# Designing a minibinder for 4a-hydroxytetrahydrobiopterin dehydratase

The surface to be covered consists of a helix, a neighbouring strand and the loop between them. Nonpolar side chains, several of them aromatic, form its middle, and charged and polar groups lie around them. It belongs to our target, a 4a-hydroxytetrahydrobiopterin dehydratase from the Bacteroidota/Chlorobiota group.

Target sequence: MWKETDGKLQQTFKFKDFSEAFAFMTRVALAAESMQHHPDWSNEYNKVNISLCTHDAGDVITEKDHKLAKAIDKIMA

Starting binder, 94 residues: SYRRWLRNIHKMQKYGTEFANKLEKKYGDSPKGKEFKKLKKKYDEQHKEFERLFEEVEKNPKEDKELKEKLEKALKELLLSMLPLIDSAMELLN

Backbone model:
């Protein structure tokens, strides 16, 4: 579930291993490129941390962030 | 920013290539390894092209619309080549 903290939508995803985490990141990257709206992320082996905000709007959450969050949720479904 | 996103992808690709190299070394001669090597060859070609364009963008701070469009296309092709490679890697590890 996405948490709204520090003006960002944030979530940590955990996977079985690096291969699963990398597959997820690849699918997220494809969605982000398709939408031309990109996350901040980090990866620690089987964990992926994602933070969403709109820098062009002054580092706040916009509808673009909600749309990308929905696309990411669909990848996990 | 888009440059920050590109750097994140570039970092991800280095880890992905390093992981793929290890799998090729360990499993490349197996029956499933032959399919993995074929997919990895395609991935390596796309990664090389992405790396070339990424370096060109990093050297030139001014935006070039044609260069940016080439990079966006190369990134999409790279990401699309990664999906079957990852599926093949999971088959090796099962």
């Amino acid at each position: 579930m996405w948490k709204e903290t520090d003006g960002k939508l944030q979530q940590t995803f955990k996977f079985k291993d690096f291969s699963e985490a990398f597959a997820f990141m690849t699918r997220v990257a494809l969605a982000a490129e398709s939408m031309q709206h990109h996350p901040d992320w980090s990866n620690e082996y089987n964990k992926v941390n994602i933070s969403l905000c709109t820098h062009d709007a002054g580092d706040v959450i916009t509808e673009k962030d909600h749309k990308l969050a929905k696309a990411i949720d669909k990848i996990m479904a | 920013s888009y440059r920050r996103w590109l750097r994140n992808i570039h970092k991800m690709q280095k880890y992905g290539t390093e992981f793929a190299n290890k799998l090729e070394k360990k499993y490349g001669d197996s029956p499933k390894g032959k399919e993995f090597k074929k997919l990895k060859k395609k991935y390596d070609e796309q990664h090389k092209e992405f790396e070339r364009l990424f370096e060109e963008v990093e050297k030139n701070p001014k935006e070039d619309k044609e260069l940016k469009e080439k990079l966006e296309k190369a990134l999409k092709e790279l990401l699309l080549s990664m999906l079957p490679l990852i599926d093949s890697a999971m088959e090796l590890l099962n």

All structures and binding outcomes here are computed predictions, and none has been measured in an experiment.

The binder's helix 1 reaches the target's loop and strand, around His38 and Trp41, while its helix 3 follows the target helix from Ser19 to Glu33. Each round applies changes to the baseline, meaning the best design so far.

## Round 1: W5L and L83Y

The predicted verdict on W5L with L83Y is strongly destabilizing for binding. In the baseline, Trp5 on helix 1 lies against target Ala29, Ala32, His38, Pro39 and Trp41 and hydrogen-bonds to Glu33. Leu83 on helix 3 meets target Thr26, Arg27 and Leu30.

The variant cannot be placed reliably on the target, so its contacts are unknown. Leucine lacks tryptophan's broad ring and NH donor, a plausible cost, but either change could be responsible. Both are dropped.

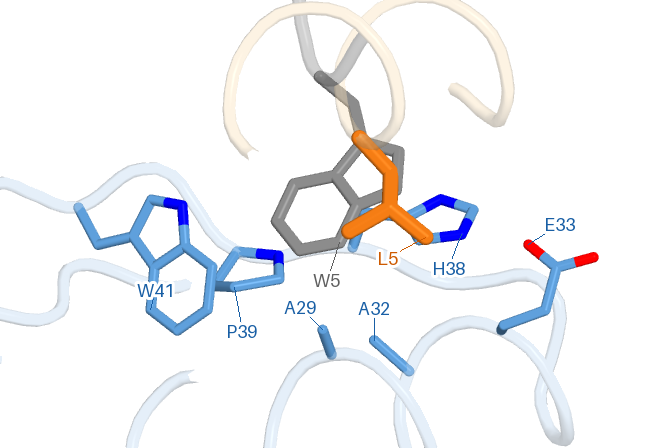
W5L, with the old side chain in gray, the new one in orange, and target Ala29, Ala32, Glu33, His38, Pro39 and Trp41 in blue. Throughout, dashed lines are the polar contacts of just the one model drawn; only those that persist from model to model count as bonds in the text.

## Round 2: L75N and M82Y

Should L75N and M82Y be made, recognition of the target is expected to deteriorate. Both sit on helix 3. Leu75 rests against target Glu33, whereas Asn75 hydrogen-bonds to it. Tyr82 touches target Phe22 and Thr26, as methionine does.

An exposed hydrogen bond competes with water and may gain little, while a rigid ring may fit less easily than methionine. The baseline stands.

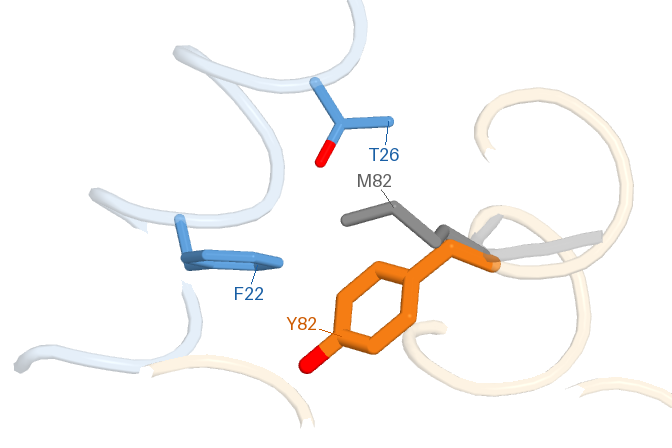
M82Y beside target Phe22 and Thr26.

## Round 3: L75F and L80F

With L75F and L80F, modelled binding comes out weaker than for the baseline. These helix 3 positions keep their partners, target Glu33 for position 75 and target Leu30 for position 80. The contacts therefore do not explain the decline, though we see that adding nonpolar bulk need not help. Neither change is kept.

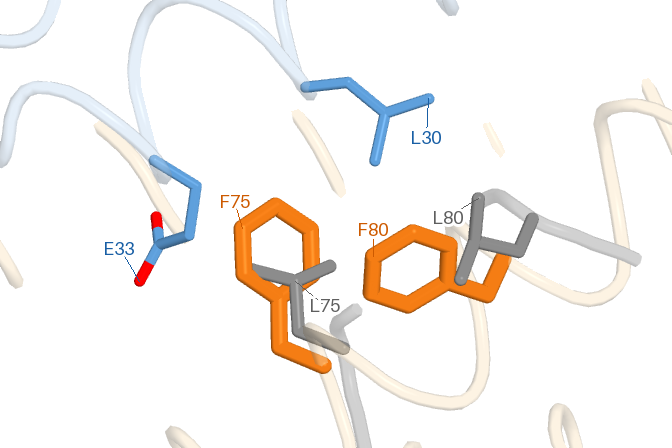
L75F and L80F with target Leu30 and Glu33.

## Round 4: M12L and Y15K

For M12L with Y15K, predicted binding goes up. On helix 1, Leu12 takes over methionine's contacts with target Phe22, Met25 and Trp41. Tyr15 only grazes target Phe18, but Lys15 lies against that ring and hydrogen-bonds to the backbone and side chain of target Asn43. Binder Ile9 loses touch with target Trp41.

Lysine seems suited to this spot, offering a hydrocarbon stem to the ring and an amino group to the polar atoms beyond. Leucine may contribute too, and both enter the baseline.

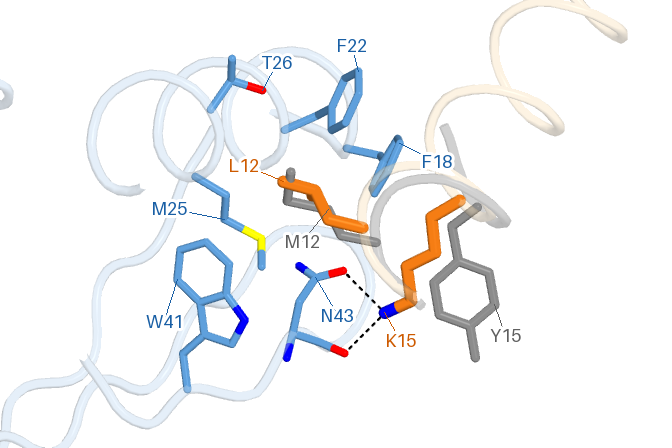
M12L and Y15K among target Phe18, Phe22, Met25, Thr26, Trp41 and Asn43.

## Round 5: K15R and E72Y

The computed affinity of the K15R, E72Y variant decreases. Arg15 retains the contact with target Phe18 and the bond to the Asn43 side chain, but loses the bond to its backbone. On helix 3, position 72 only brushes target Glu33 and Gln36, before and after.

Binder Arg4 gains a hydrogen bond to target His55, without rescuing the variant. The lost backbone bond may be the cost, suggesting that position 15 needs more than positive charge. We keep the baseline.

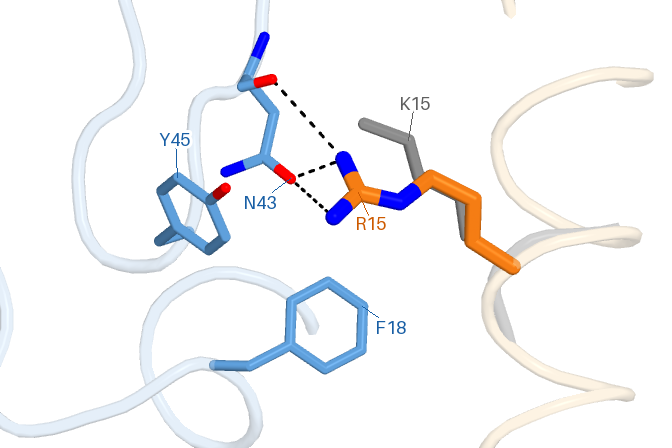
K15R near target Phe18, Asn43 and Tyr45.

## Round 6: L12Q and F19Y

As a variant of the baseline, L12Q with F19Y is predicted to bind about equally well. On helix 1, Gln12 stays against target Phe22 and Met25 but trades Trp41 for Asn43, to which it hydrogen-bonds. Tyr19 keeps phenylalanine's contacts with target Phe18 and Ser19 and adds a hydrogen bond to the serine.

Elsewhere, binder Ile9 regains target Trp41, and binder Leu79 replaces Ile86 against target Thr26. The new bonds may only repay the cost of removing water from polar groups. The baseline is unchanged.

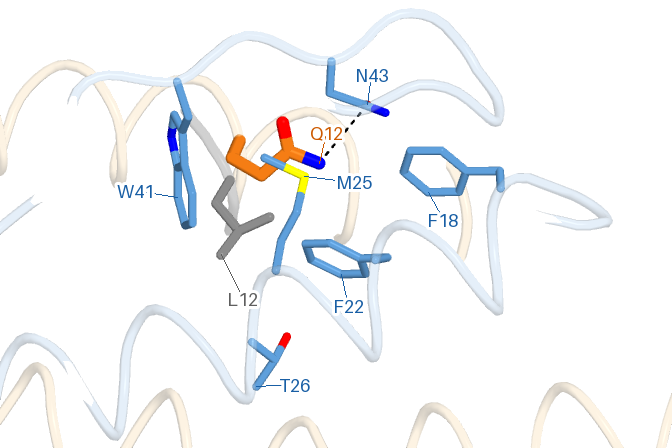
L12Q among target Phe18, Phe22, Met25, Thr26, Trp41 and Asn43.

## Round 7: L75R and M90L

The computed verdict on L75R with M90L is roughly neutral for binding. On helix 3, Arg75 keeps leucine's contact with target Glu33 and adds a salt bridge to it. Met90 touches target Ser19 and Glu20, while Leu90 reaches only the serine.

Binder Asp87 also pairs with target Arg27, and binder Tyr2 leaves target His38. Gains and losses may cancel, or exposed salt bridges may be worth little. Neither change is adopted.

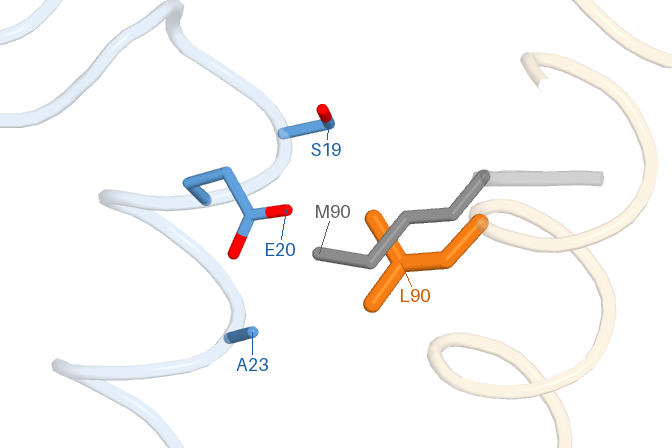
M90L beside target Ser19, Glu20 and Ala23.

## Round 8: R4E and L83F

If R4E and L83F are made, predicted recognition deteriorates sharply. In this baseline, Arg4 on helix 1 lightly touches target Asp40 and His55, whereas Glu4 finds no lasting partner. Phe83 keeps leucine's neighbours, target Thr26, Arg27 and Leu30, but binder Met90 loses target Ser19.

Glutamate may be repelled by the target's Asp40, and the larger ring may disturb the seating of helix 3. We cannot separate these effects, and both changes are discarded.

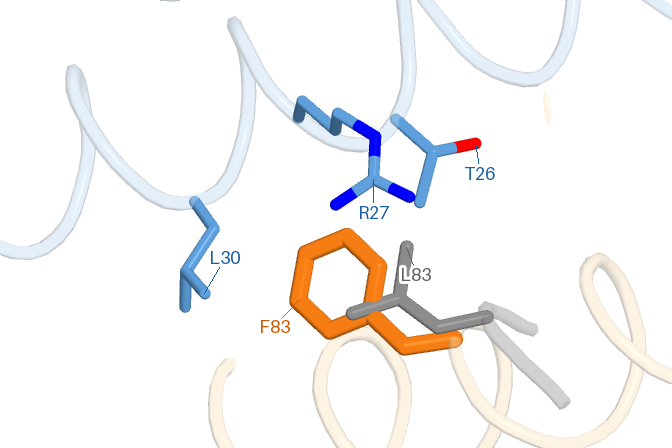
L83F against target Thr26, Arg27 and Leu30.

## Round 9: N8M and I86V

With N8M and I86V, computed binding comes out stronger than for the baseline. On helix 1, Asn8 touches target Trp41, and Met8 extends that contact to Asp40. On helix 3, Val86 keeps isoleucine's contacts with target Phe22 and Ala23 but gives up Thr26. Binder Asp87 forms a salt bridge with target Arg27.

Methionine plausibly covers the tryptophan better than a short amide, and valine may let the helices settle together. Both are carried forward.

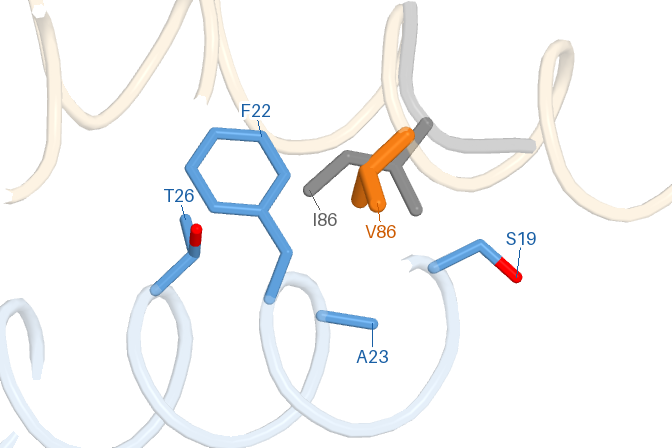
I86V with target Ser19, Phe22, Ala23 and Thr26.

## Round 10: K15E and F19L

For K15E with F19L, modelled binding goes down. Glu15 still leans on target Phe18, but lysine's hydrogen bonds to target Asn43 vanish. Phe19 covers target Phe18 and Ser19, whereas Leu19 merely skims the serine. Binder Leu83 also loses target Thr26.

A carboxylate cannot donate hydrogen bonds as lysine does. Like round 5, this points to the bond with the target backbone, although the lost ring may matter too. The baseline stays.

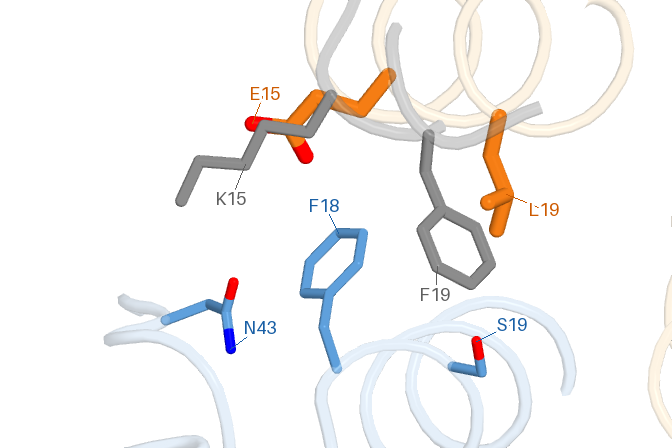
K15E and F19L near target Phe18, Ser19 and Asn43.

## Round 11: R4K and L75V

The predicted affinity of the R4K, L75V variant is essentially maintained. Arg4 forms a salt bridge with target Asp40 in the current baseline, and Lys4 preserves it. Val75, like leucine, rests on target Glu33.

Set beside round 8, this suggests that positive charge is what counts at position 4. With no clear gain, neither change is retained.

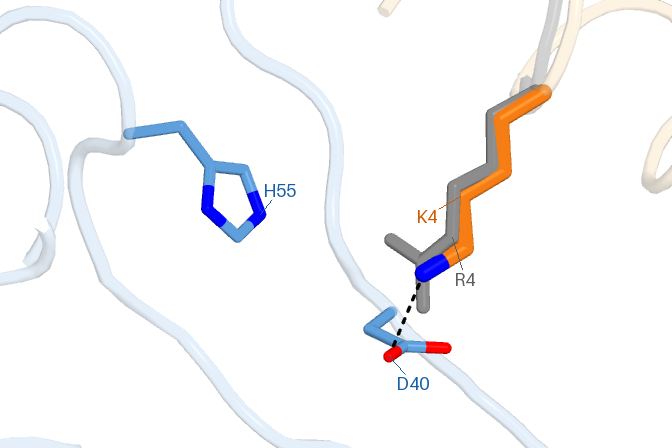
R4K beside target Asp40 and His55.

## Round 12: R4L and W5L

The variant carrying R4L and W5L is expected to be a far weaker binder. Leu4 touches target His38 in place of the salt bridge to Asp40. Leu5 reaches only target Glu33 and His38, without tryptophan's hydrogen bond or wide footprint.

Other contacts shift. Binder Ser1 bonds through its backbone to target His38, which binder Tyr2 leaves. Binder Met8 moves from target Asp40 to Pro39, binder Ile9 meets target Ala29, and binder Leu80 loses target Leu30. Helix 1 appears to have lost an anchor, and the pair is rejected.

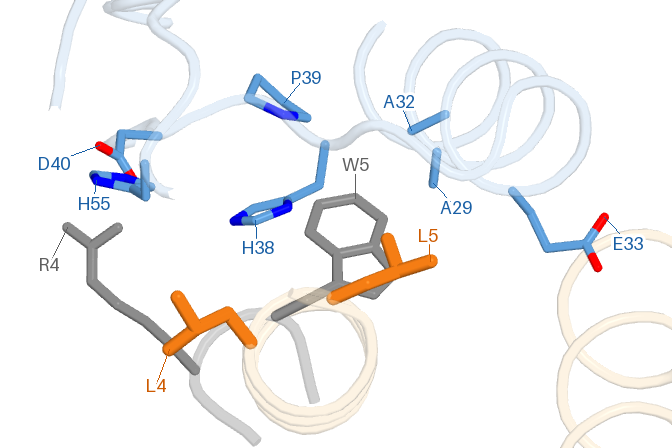
R4L and W5L with target Ala29, Ala32, Glu33, His38, Pro39, Asp40 and His55.

## Round 13: M82Q and M90I

The modelled verdict on M82Q with M90I is stabilizing for binding. On helix 3, Gln82 preserves methionine's contacts with target Phe22 and Thr26 and adds a hydrogen bond to the threonine. Met90 touches only target Ser19 in this baseline, while Ile90 also reaches Glu20.

Glutamine is close to methionine in size, unlike the tyrosine of round 2, so it may add a polar partner without crowding. Either change could supply the gain, and both join the baseline.

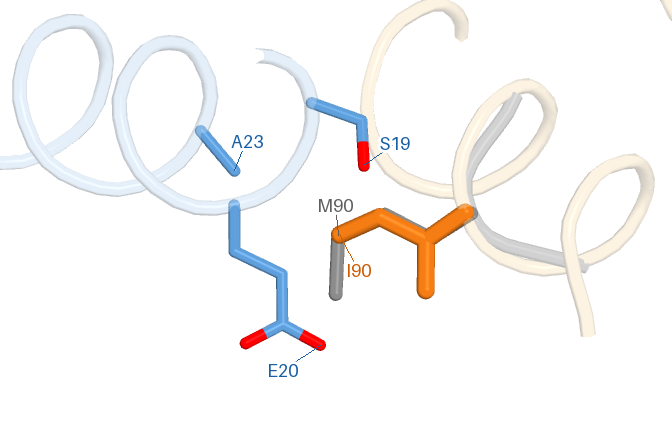
M90I beside target Ser19, Glu20 and Ala23.

## Round 14: H10Y and K32E

Should H10Y and K32E be made, recognition is predicted to continue much as before. Neither binder position 10, on helix 1, nor position 32, on helix 2, has a persistent target contact before or after. That probably explains why even a charge reversal is tolerated. The baseline remains.

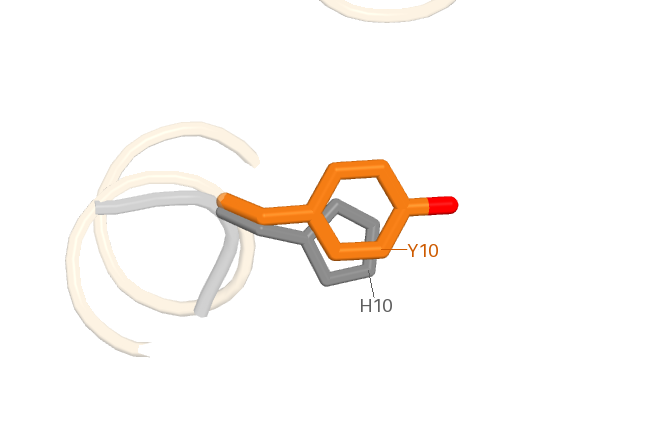
H10Y, with no target residue near enough to be drawn.

## Round 15: W5S and L83Q

With W5S and L83Q, predicted binding comes out far weaker than for the baseline. Of tryptophan's partners, Ser5 keeps only target His38. Leu83 lies against target Thr26 and Arg27, whereas Gln83 touches Leu30 instead.

Binder Tyr2 loses a hydrogen bond to target Glu33, and binder Arg4 its bridge to target Asp40, although binder Asn94 gains a bond to target Lys16. Serine probably leaves much of the tryptophan's site empty, and glutamine may add to the damage. Both are dropped.

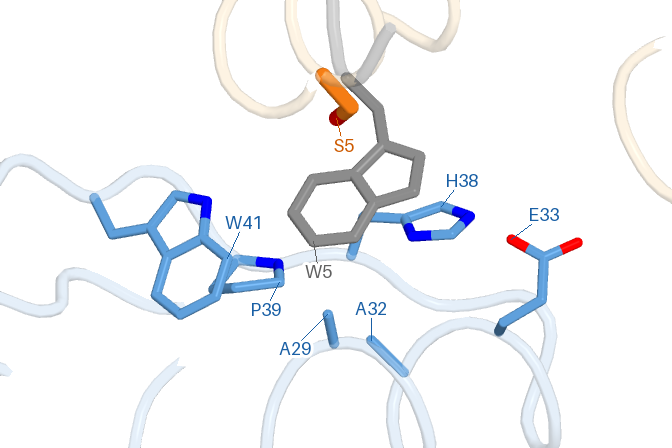
W5S with target Ala29, Ala32, Glu33, His38, Pro39 and Trp41.

## Round 16: K11D and K76I

The computed affinity of the K11D, K76I variant holds about level. Position 11 on helix 1 makes no sustained target contact as lysine or aspartate. On helix 3, Lys76 has no stable partner, while Ile76 meets target Glu33. Nonpolar contact with a charged side chain may offer little, and neither change is kept.

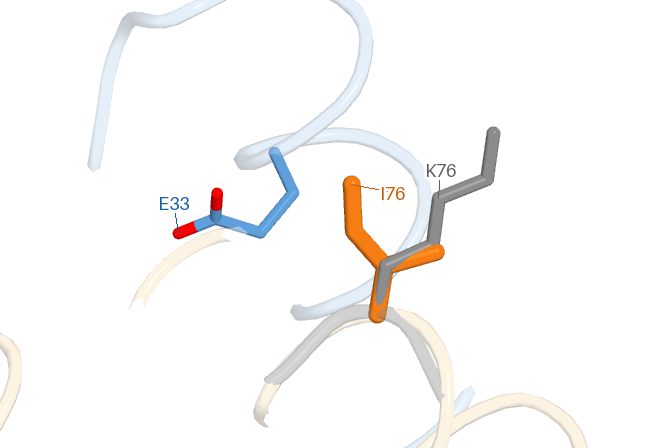
K76I beside target Glu33.

## The resulting design

The best design is the baseline from round 13, carrying N8M, M12L, Y15K, M82Q, I86V and M90I. It is predicted to bind far better than the start, with a confidently modelled interface.

Final sequence: SYRRWLRMIHKLQKKGTEFANKLEKKYGDSPKGKEFKKLKKKYDEQHKEFERLFEEVEKNPKEDKELKEKLEKALKELLLSQLPLVDSAIELLN

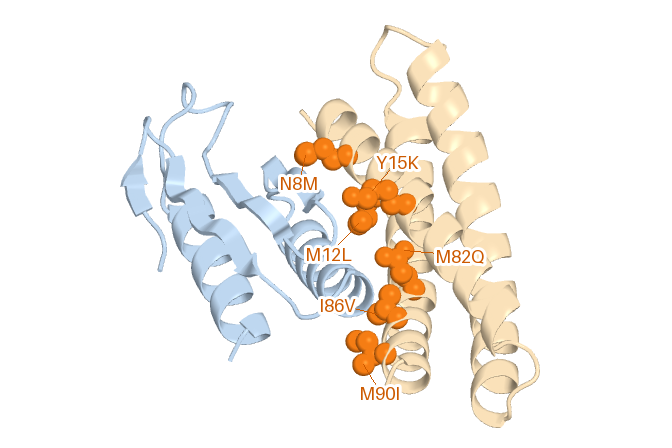
The final complex, with the target in pale blue, the binder in pale orange and the side chains that differ from the start as orange spheres.

## What this target wants from a binder

Because the changes come in pairs, preferences at single positions are inferences.

On helix 1, the predictions favor tryptophan at position 5, spanning the target from Ala29 to Trp41, and arginine or lysine at 4, facing target Asp40. They favor methionine at 8 and leucine at 12 around target Trp41, although glutamine at 12 appears tolerated. Lysine at 15 reaches the backbone of target Asn43, and an aromatic ring at 19 covers target Phe18.

On helix 3, they favor moderately sized aliphatic side chains along the target helix: leucine at 80 and 83, valine at 86 and isoleucine at 90. Glutamine at 82 supplies a partner for target Thr26. Binder Tyr2, Leu79 and Asp87 also make contacts but are untested.

The largest predicted losses accompany replacing binder Trp5 or Leu83, or removing the positive charge at 4. The predictions also discourage replacing Lys15 and placing aromatic rings at 75, 80, 82 or 83. Extra contacts with target Glu33 from positions 75 and 76 bring no evident benefit.